An exposed phenylalanine, set between a helix and the edge of a β-sheet, marks this site on the bacterial hydrogenase maturation factor HypA. No experiment stands behind the structures or binding outcomes described here; all are computed predictions.

Target sequence: MHEYSLMQRIVETILKNLEEGADFQGREVKEVILQIGALDIHSPESFRQAFEVLVQETALAHSVLKLNVIPGAIACPRCGYAGPCQEGVDVHDPLPCTECPQCGTIASITGGRGVDAVELVLED

Starting minibinder, 88 residues: GEYEPPLYYGMPFELNGKVVLLVSIEEYETEDGKVITKINLEFLTKLTEEEAEKVLKRARKRIKEVLKEMKKRRKKRRKRRKKRKKKQ

Predicted complex (target, then binder):
Amino acid sequence: MHEYSLMQRIVETILKNLEEGADFQGREVKEVILQIGALDIHSPESFRQAFEVLVQETALAHSVLKLNVIPGAIACPRCGYAGPCQEGVDVHDPLPCTECPQCGTIASITGGRGVDAVELVLED
Amino acid sequence: GEYEPPLYYGMPFELNGKVVLLVSIEEYETEDGKVITKINLEFLTKLTEEEAEKVLKRARKRIKEVLKEMKKRRKKRRKRRKKRKKKQ
């Protein structure tokens, strides 16, 4: 459900940008490349399926989705660690990694959440 | 065909009321004559409301400038293409 709703917003953003940027009319979108955070993906397959459904009968209908998954990252306010989440956290936990791998203190998530960027590749 | 750097503009996009979308456009012609356009949409979700308003105000003016420059670049490419055909 979260993945479909997120993809819906992404597709709407892309289509609005193409529509308002009028000078791209008549060009075919070949690729959609998402920079998406690992902490918001339960199932890459579900995310791809949502894309395939949502782009039907749009300018994106014939595009290929490429997912670049950005790993989770944290910043520790106590010891100053900044870097990847400690992996091996319970994958069945809906709460992503929040513990600093250096000192165990609850840390702030600084990356690997949401959508950072979308790249479109268009061809004549 | 010299290097033409990407053009940037901002676009208002509401996701929970605080998102600015930075758009960059790069366009080039391949050796076989195809024109490739790469559009990068970047979400600036860490801005304060005040910072976002300033970026959006500047970005709205910037969109018009970007569209003008894109038209200029496309005309320049068409003129170069016609010149090559005359030499052949």
């Amino acid at each position: 459900m979260h993945e479909y709703s997120l993809m819906q917003r992404i597709v709407e953003t892309i289509l609005k940008n193409l529509e308002e940027g009028a000078d791209f009319q008549g060009r075919e979108v070949k690729e959609v490349i998402l920079q998406i955070g690992a902490l918001d993906i339960h199932s890459p397959e579900s995310f791809r399926q949502a894309f395939e459904v949502l782009v039907q009968e749009t300018a994106l209908a014939h595009s290929v989705l490429k997912l670049n998954v950005i790993p989770g990252a944290i910043a520790c306010p106590r010891c100053g660690y900044a870097g990847p989440c400690q992996e091996g956290v319970d994958v069945h936990d809906p709460l992503p990694c929040t513990e600093c791998p250096q000192c165990g203190t609850i840390a702030s998530i600084t990356g690997g959440r949401g959508v950072d960027a979308v790249e479109l590749v268009l061809e004549d | 065909g010299e290097y033409e750097p990407p053009l940037y503009y901002g676009m208002p996009f509401e996701l929970n009321g605080k998102v600015v979308l930075l758009v960059s456009i790069e366009e080039y012609e391949t050796e076989d004559g195809k024109v490739i356009t790469k559009i990068n949409l970047e979400f600036l979700t860490k801005l304060t409301e005040e910072e976002a308003e300033k970026v959006l105000k500047r970005a709205r003016k910037r969109i018009k400038e970007v569209l003008k420059e894109m038209k200029k670049r496309r005309k320049k490419r068409r003129k170069r293409r016609k010149k090559r055909k005359k030499k052949q």

The binder's third strand initially pairs with the target's sheet, binder T37, I39, L41 and F43 making backbone hydrogen bonds to target L122, L120, V118 and D116. Binder I25, T37 and I39 rest against the phenylalanine, target F24. Each mutant is made from, and compared with, the best design so far, called the parent.

The first change is L41K+E42R+K71R, and its predicted effect is a far looser hold on the target. No reliable binding pose emerges. In the parent, binder L41 lies against target I14, N17 and V118, while binder E42 and K71 only graze the target. Burying a lysine in a largely nonpolar spot is a plausible cause, although the mutations are not separated.

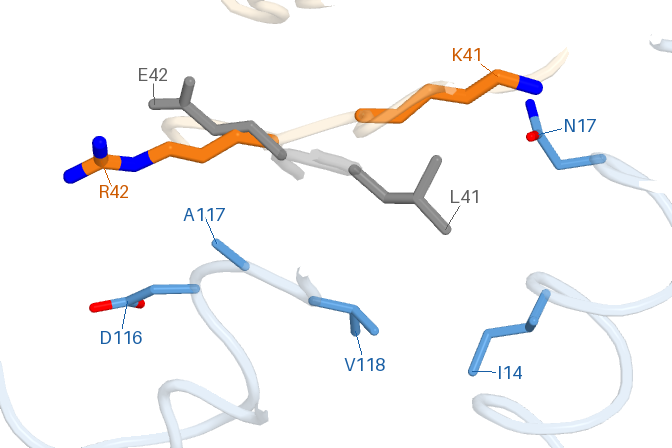
L41K and E42R overlaid on the parent's pose near target I14, N17 and V118, with old side chains gray, new ones orange and target residues blue. Here and below, any dashes link polar atoms that lie close in one sampled model; some don't hold up in repeat predictions, and the text doesn't count them.

As a result of N40L+L41H+R58E, predicted affinity is gained. Binder L40 leans on target E119, which the asparagine hardly reached. Binder H41 keeps the backbone pairing with target V118, contacts L120 and hydrogen-bonds to N17, so a polar ring that can stay neutral may suit this mixed surface. Binder position 58 makes no lasting contact either way. The credit cannot be divided, and all three mutations are carried forward.

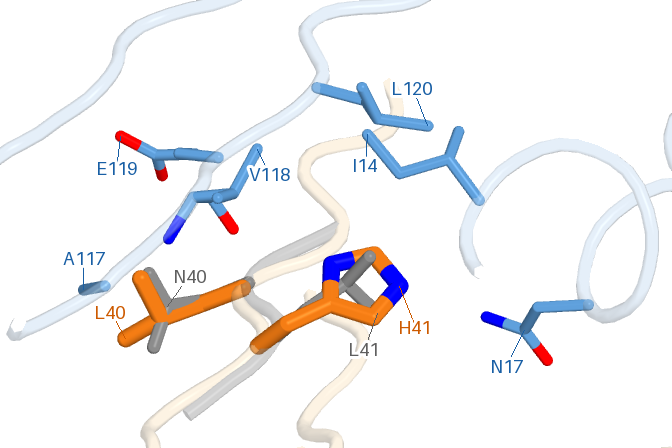
L41H and N40L with target N17, V118, E119 and L120.

With G10E+M11F+A52L, the binder is predicted to hold the target more firmly. None of the new residues touches the target steadily, but the pose shifts. The binder's first strand gives up contacts with target R9, T13 and N17, while its helix engages: binder E53 forms a salt bridge with target K16, and binder R60 a hydrogen bond with target N17. The benefit appears indirect, and this mutant becomes the parent.

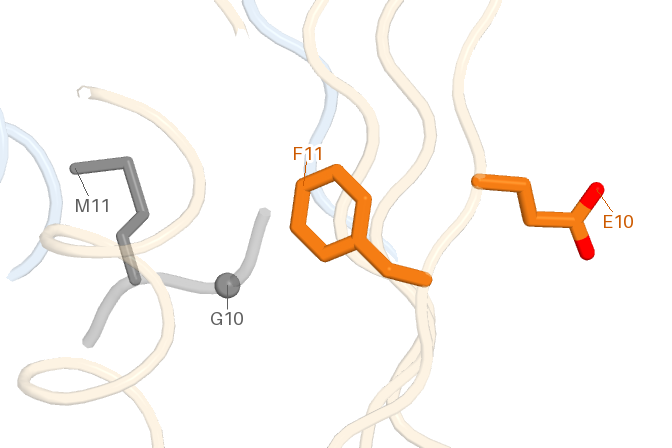
M11F and G10E, with the earlier binder overlaid on the new pose and no target residue close enough to draw.

There is reason to expect that E27Q makes binding much weaker. Binder E27, on the second strand, only brushes target R27, and the glutamine loses even that. The pose moves, and the hydrogen bond from binder T37 to target R27 disappears. Because the mutation removes charge with little change in size, the carboxylate may help position the arginine.

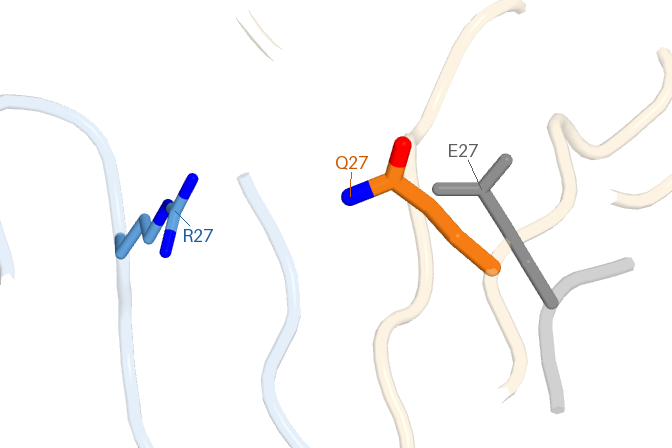
E27Q with target R27.

Introducing L56K+L67E+R74A into the binder greatly weakens predicted binding. The complex can no longer be modelled with confidence. In the parent's helix, L56 skims target T13 and N17, L67 covers target D23 and F24, and R74 forms a salt bridge with target D124. Added charges and the lost ion pair could each contribute.

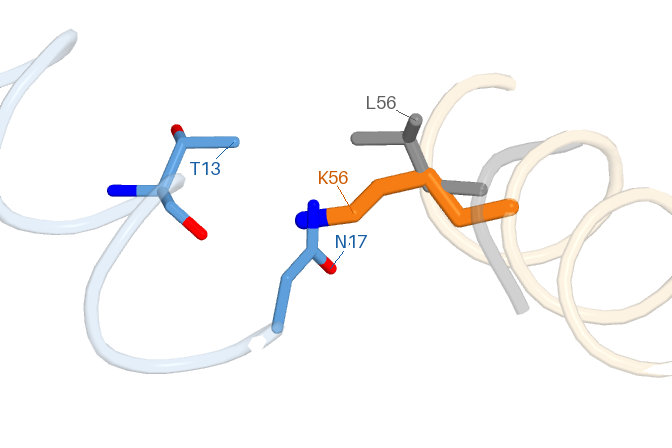
L56K overlaid on the parent's pose beside target T13 and N17.

The next change is I36P, and the computed hold is far looser. Binder I36 lies against target E123 in the parent, whereas the mutant finds no dependable pose. Proline lacks an amide hydrogen and fits poorly in a β-strand, so it probably distorts the segment that pairs with the target.

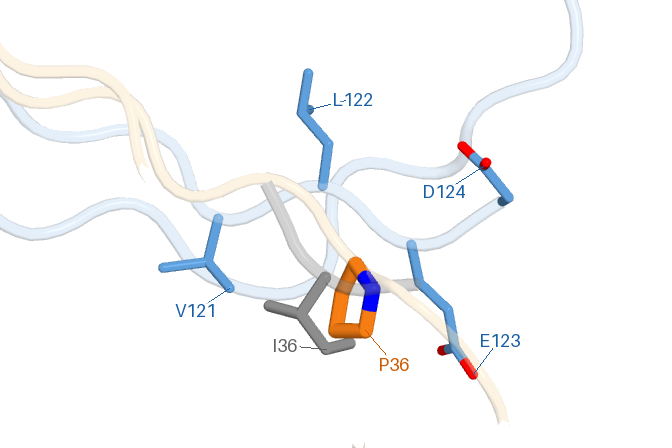
I36P overlaid on the parent's pose beside target V121, L122, E123 and D124.

As a result of F43R+R60E+L67Y, much predicted affinity is lost. Binder R43 retains the backbone pairing with target D116, and binder Y67 still meets target F24, though not D23. At binder position 60, a hydrogen bond to target N17 and a salt bridge to target E20 give way to one acid facing another. That repulsion is a likely contributor, but it is not isolated here.

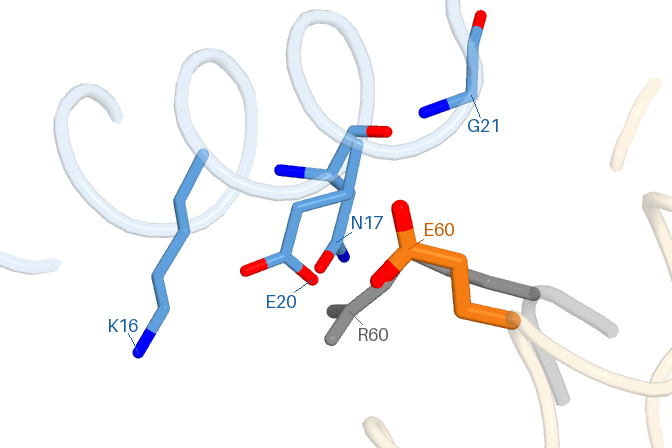
R60E with target K16, N17, E20 and G21.

With T37W, the modelled binder holds the target far less firmly. The indole spreads over target D23, F24 and R27, and the backbone pairing with target L122 survives. However, the threonine's hydrogen bond to target R27 is gone, as are the packing of binder V35 and the salt bridge of binder R74 with target D124. Added surface apparently cannot replace a small, well-placed polar group.

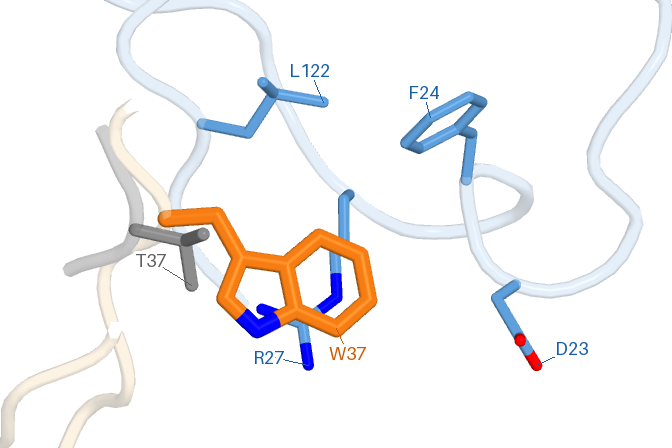
T37W with target D23, F24, R27 and L122.

There is reason to expect that I39R+E53W+L67D makes binding neither appreciably stronger nor weaker. Binder R39 trades contact with target F24 for a hydrogen bond to the backbone of target L18. Binder W53 gives up the salt bridge to target K16, and binder D67 sits near the like-charged target D23. Gains and losses may cancel, and the parent is retained.

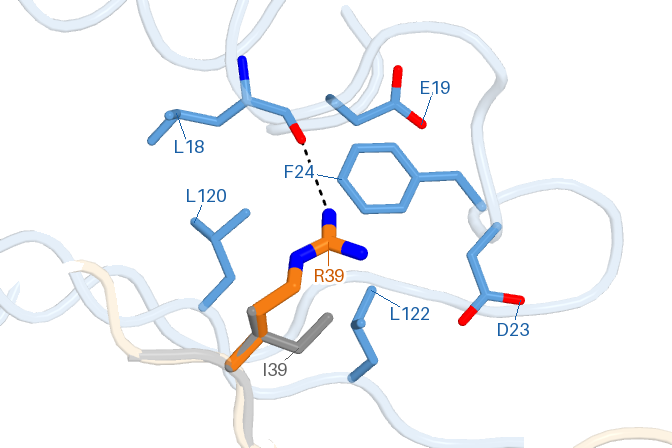
I39R with target L18, F24, L120 and L122.

Placing V35T+I36E+R60E in the binder weakens predicted binding. Binder T35 keeps its backbone bond to target D124 but loses the packing there, while binder E36 gains a salt bridge to target K30. Binder E60 again lacks the arginine's polar links to target N17 and E20. This recurrence casts suspicion on R60E without clearing the other mutations.

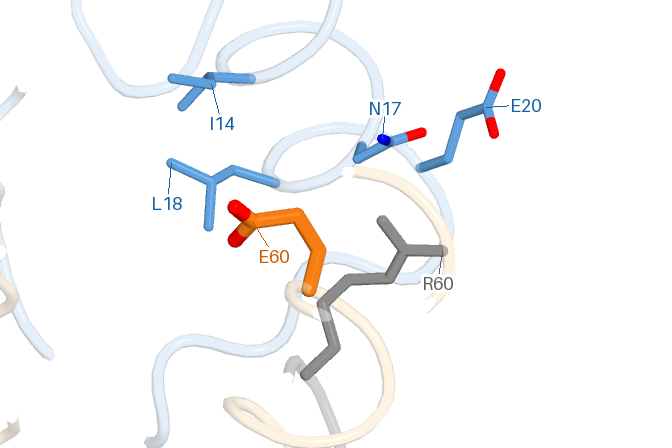
R60E with target I14, N17, L18 and E20.

When the change is R60K alone, the predicted hold is far looser. The arginine lies along target N17 and E20, hydrogen-bonding to the first and ion-pairing with the second, whereas the lysine makes no persistent contact. Positive charge thus seems insufficient, and the flat guanidinium group, with its several hydrogen-bond donors, is probably what spans these residues.

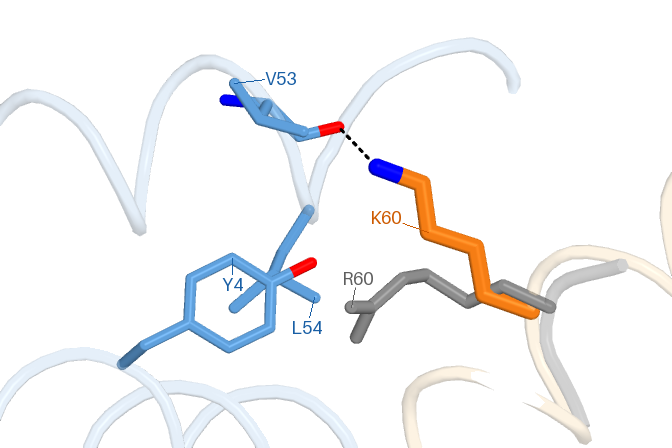
R60K, with the earlier binder overlaid on the new pose and target Y4, V53 and L54 drawn.

As a result of L56Y, predicted affinity is essentially neither gained nor lost. The tyrosine settles against target T13 and N17, which the leucine scarcely touched, and binder F43 picks up target A117. There appears to be room for a ring here but little reward, and the mutation is not kept.

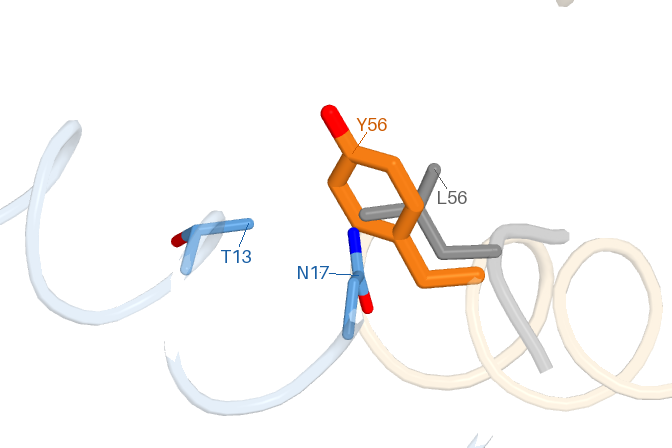
L56Y with target T13 and N17.

With S24T, the binder is expected to hold the target more firmly. Neither serine nor threonine at this second-strand position contacts the target steadily, although binder I39 now reaches target L122. The contacts offer no direct explanation, but threonine's preference for β-structure may steady the binder's sheet. This mutant becomes the parent.

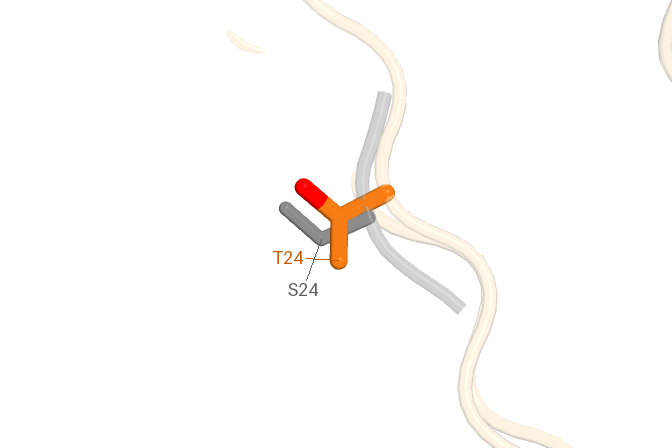
S24T, with no target residue near enough to draw.

There is reason to expect that I63M+L67I+R74L leaves binding about as strong as before. Binder M63 remains at the fringe of target F24, and binder I67 covers target D23 and F24 much as leucine did. Binder R74, which in this parent lies near the like-charged target R27, is replaced without evident net benefit. The parent stands.

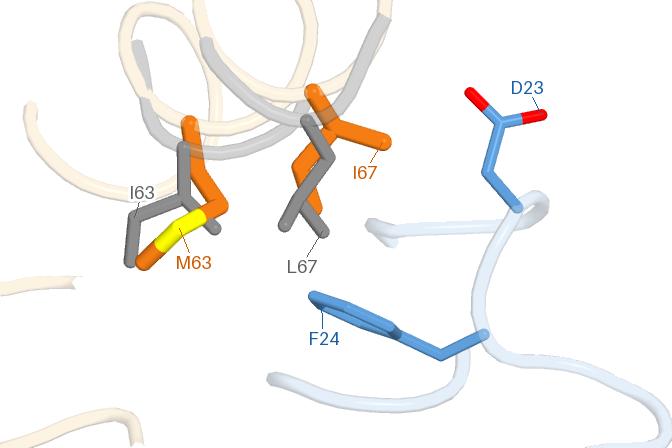
L67I and I63M with target D23 and F24.

The mutation I39F in the binder weakens computed binding. Both side chains touch target F24 and L122, and the backbone bond to target L120 persists, so the contacts do not explain the loss. A rigid ring may fit less comfortably than isoleucine or the flexible arginine tolerated earlier.

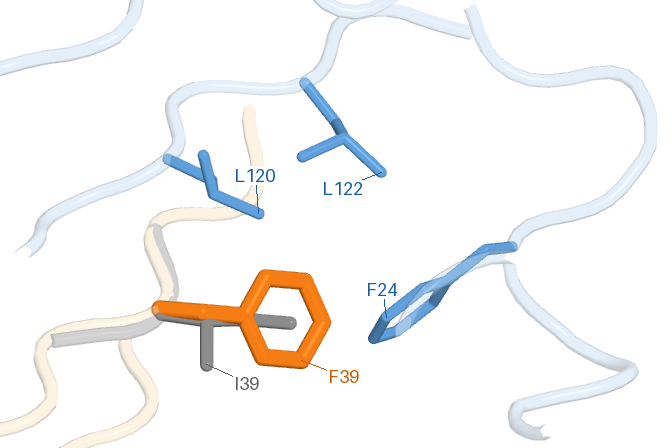
I39F with target F24, L120 and L122.

For the change K38M+L40M+E53H, the predicted effect is a far looser hold. No trustworthy pose is found. In the parent, binder K38 and L40 lie over target V121 and E119, and binder E53 pairs with target K16. An earlier mutant lost that salt bridge without net cost, which points tentatively to the strand mutations.

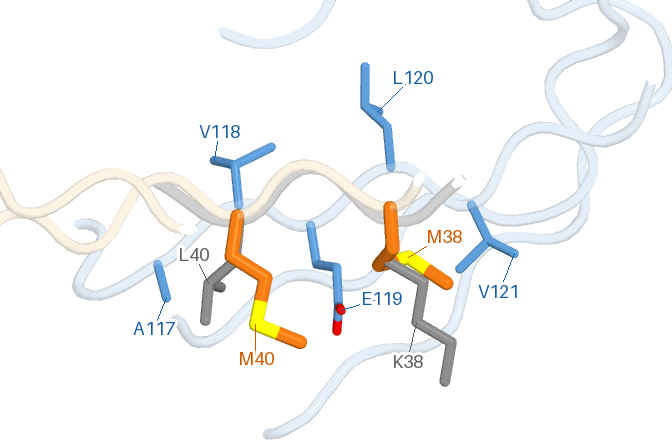
K38M and L40M overlaid on the parent's pose beside target A117, E119 and V121.

The best design overall carries G10E+M11F+S24T+N40L+L41H+A52L+R58E. It is predicted to bind far better than the starting design, with a confidently modelled interface.

Final sequence: GEYEPPLYYEFPFELNGKVVLLVTIEEYETEDGKVITKILHEFLTKLTEEELEKVLKEARKRIKEVLKEMKKRRKKRRKRRKKRKKKQ

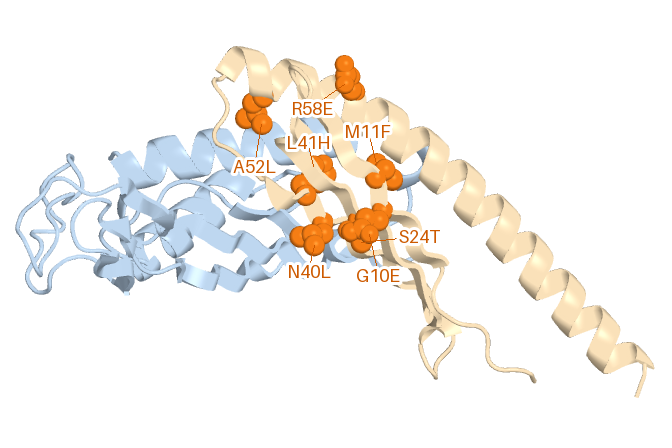
The final complex, with the target pale blue, the binder pale orange and side chains that differ from the start as orange spheres.

The predictions favor a binder that extends the target's sheet, with binder V35, T37, I39, H41 and F43 pairing through their backbones with target D124, L122, L120, V118 and D116. Along this binder strand, they prefer a small hydrogen-bonding side chain at 37 and isoleucine over phenylalanine at 39. Binder K38 and L40 cover target V121 and E119, although L40 and H41 are supported only as part of a group. Away from the strand, the clearest preferences in the binder are glutamate at 27 facing target R27, arginine at 60 facing target N17 and E20, and threonine at 24, outside the interface. Binder positions 53, 56, 63, 67 and 74 appear more forgiving, mostly on the evidence of combined mutations.

The predictions argue against proline in the pairing strand, aromatic bulk at binder 37 or 39, and even the conservative mutations E27Q and R60K. Less certainly, they also disfavor lysine at binder 41 and methionines at binder 38 and 40.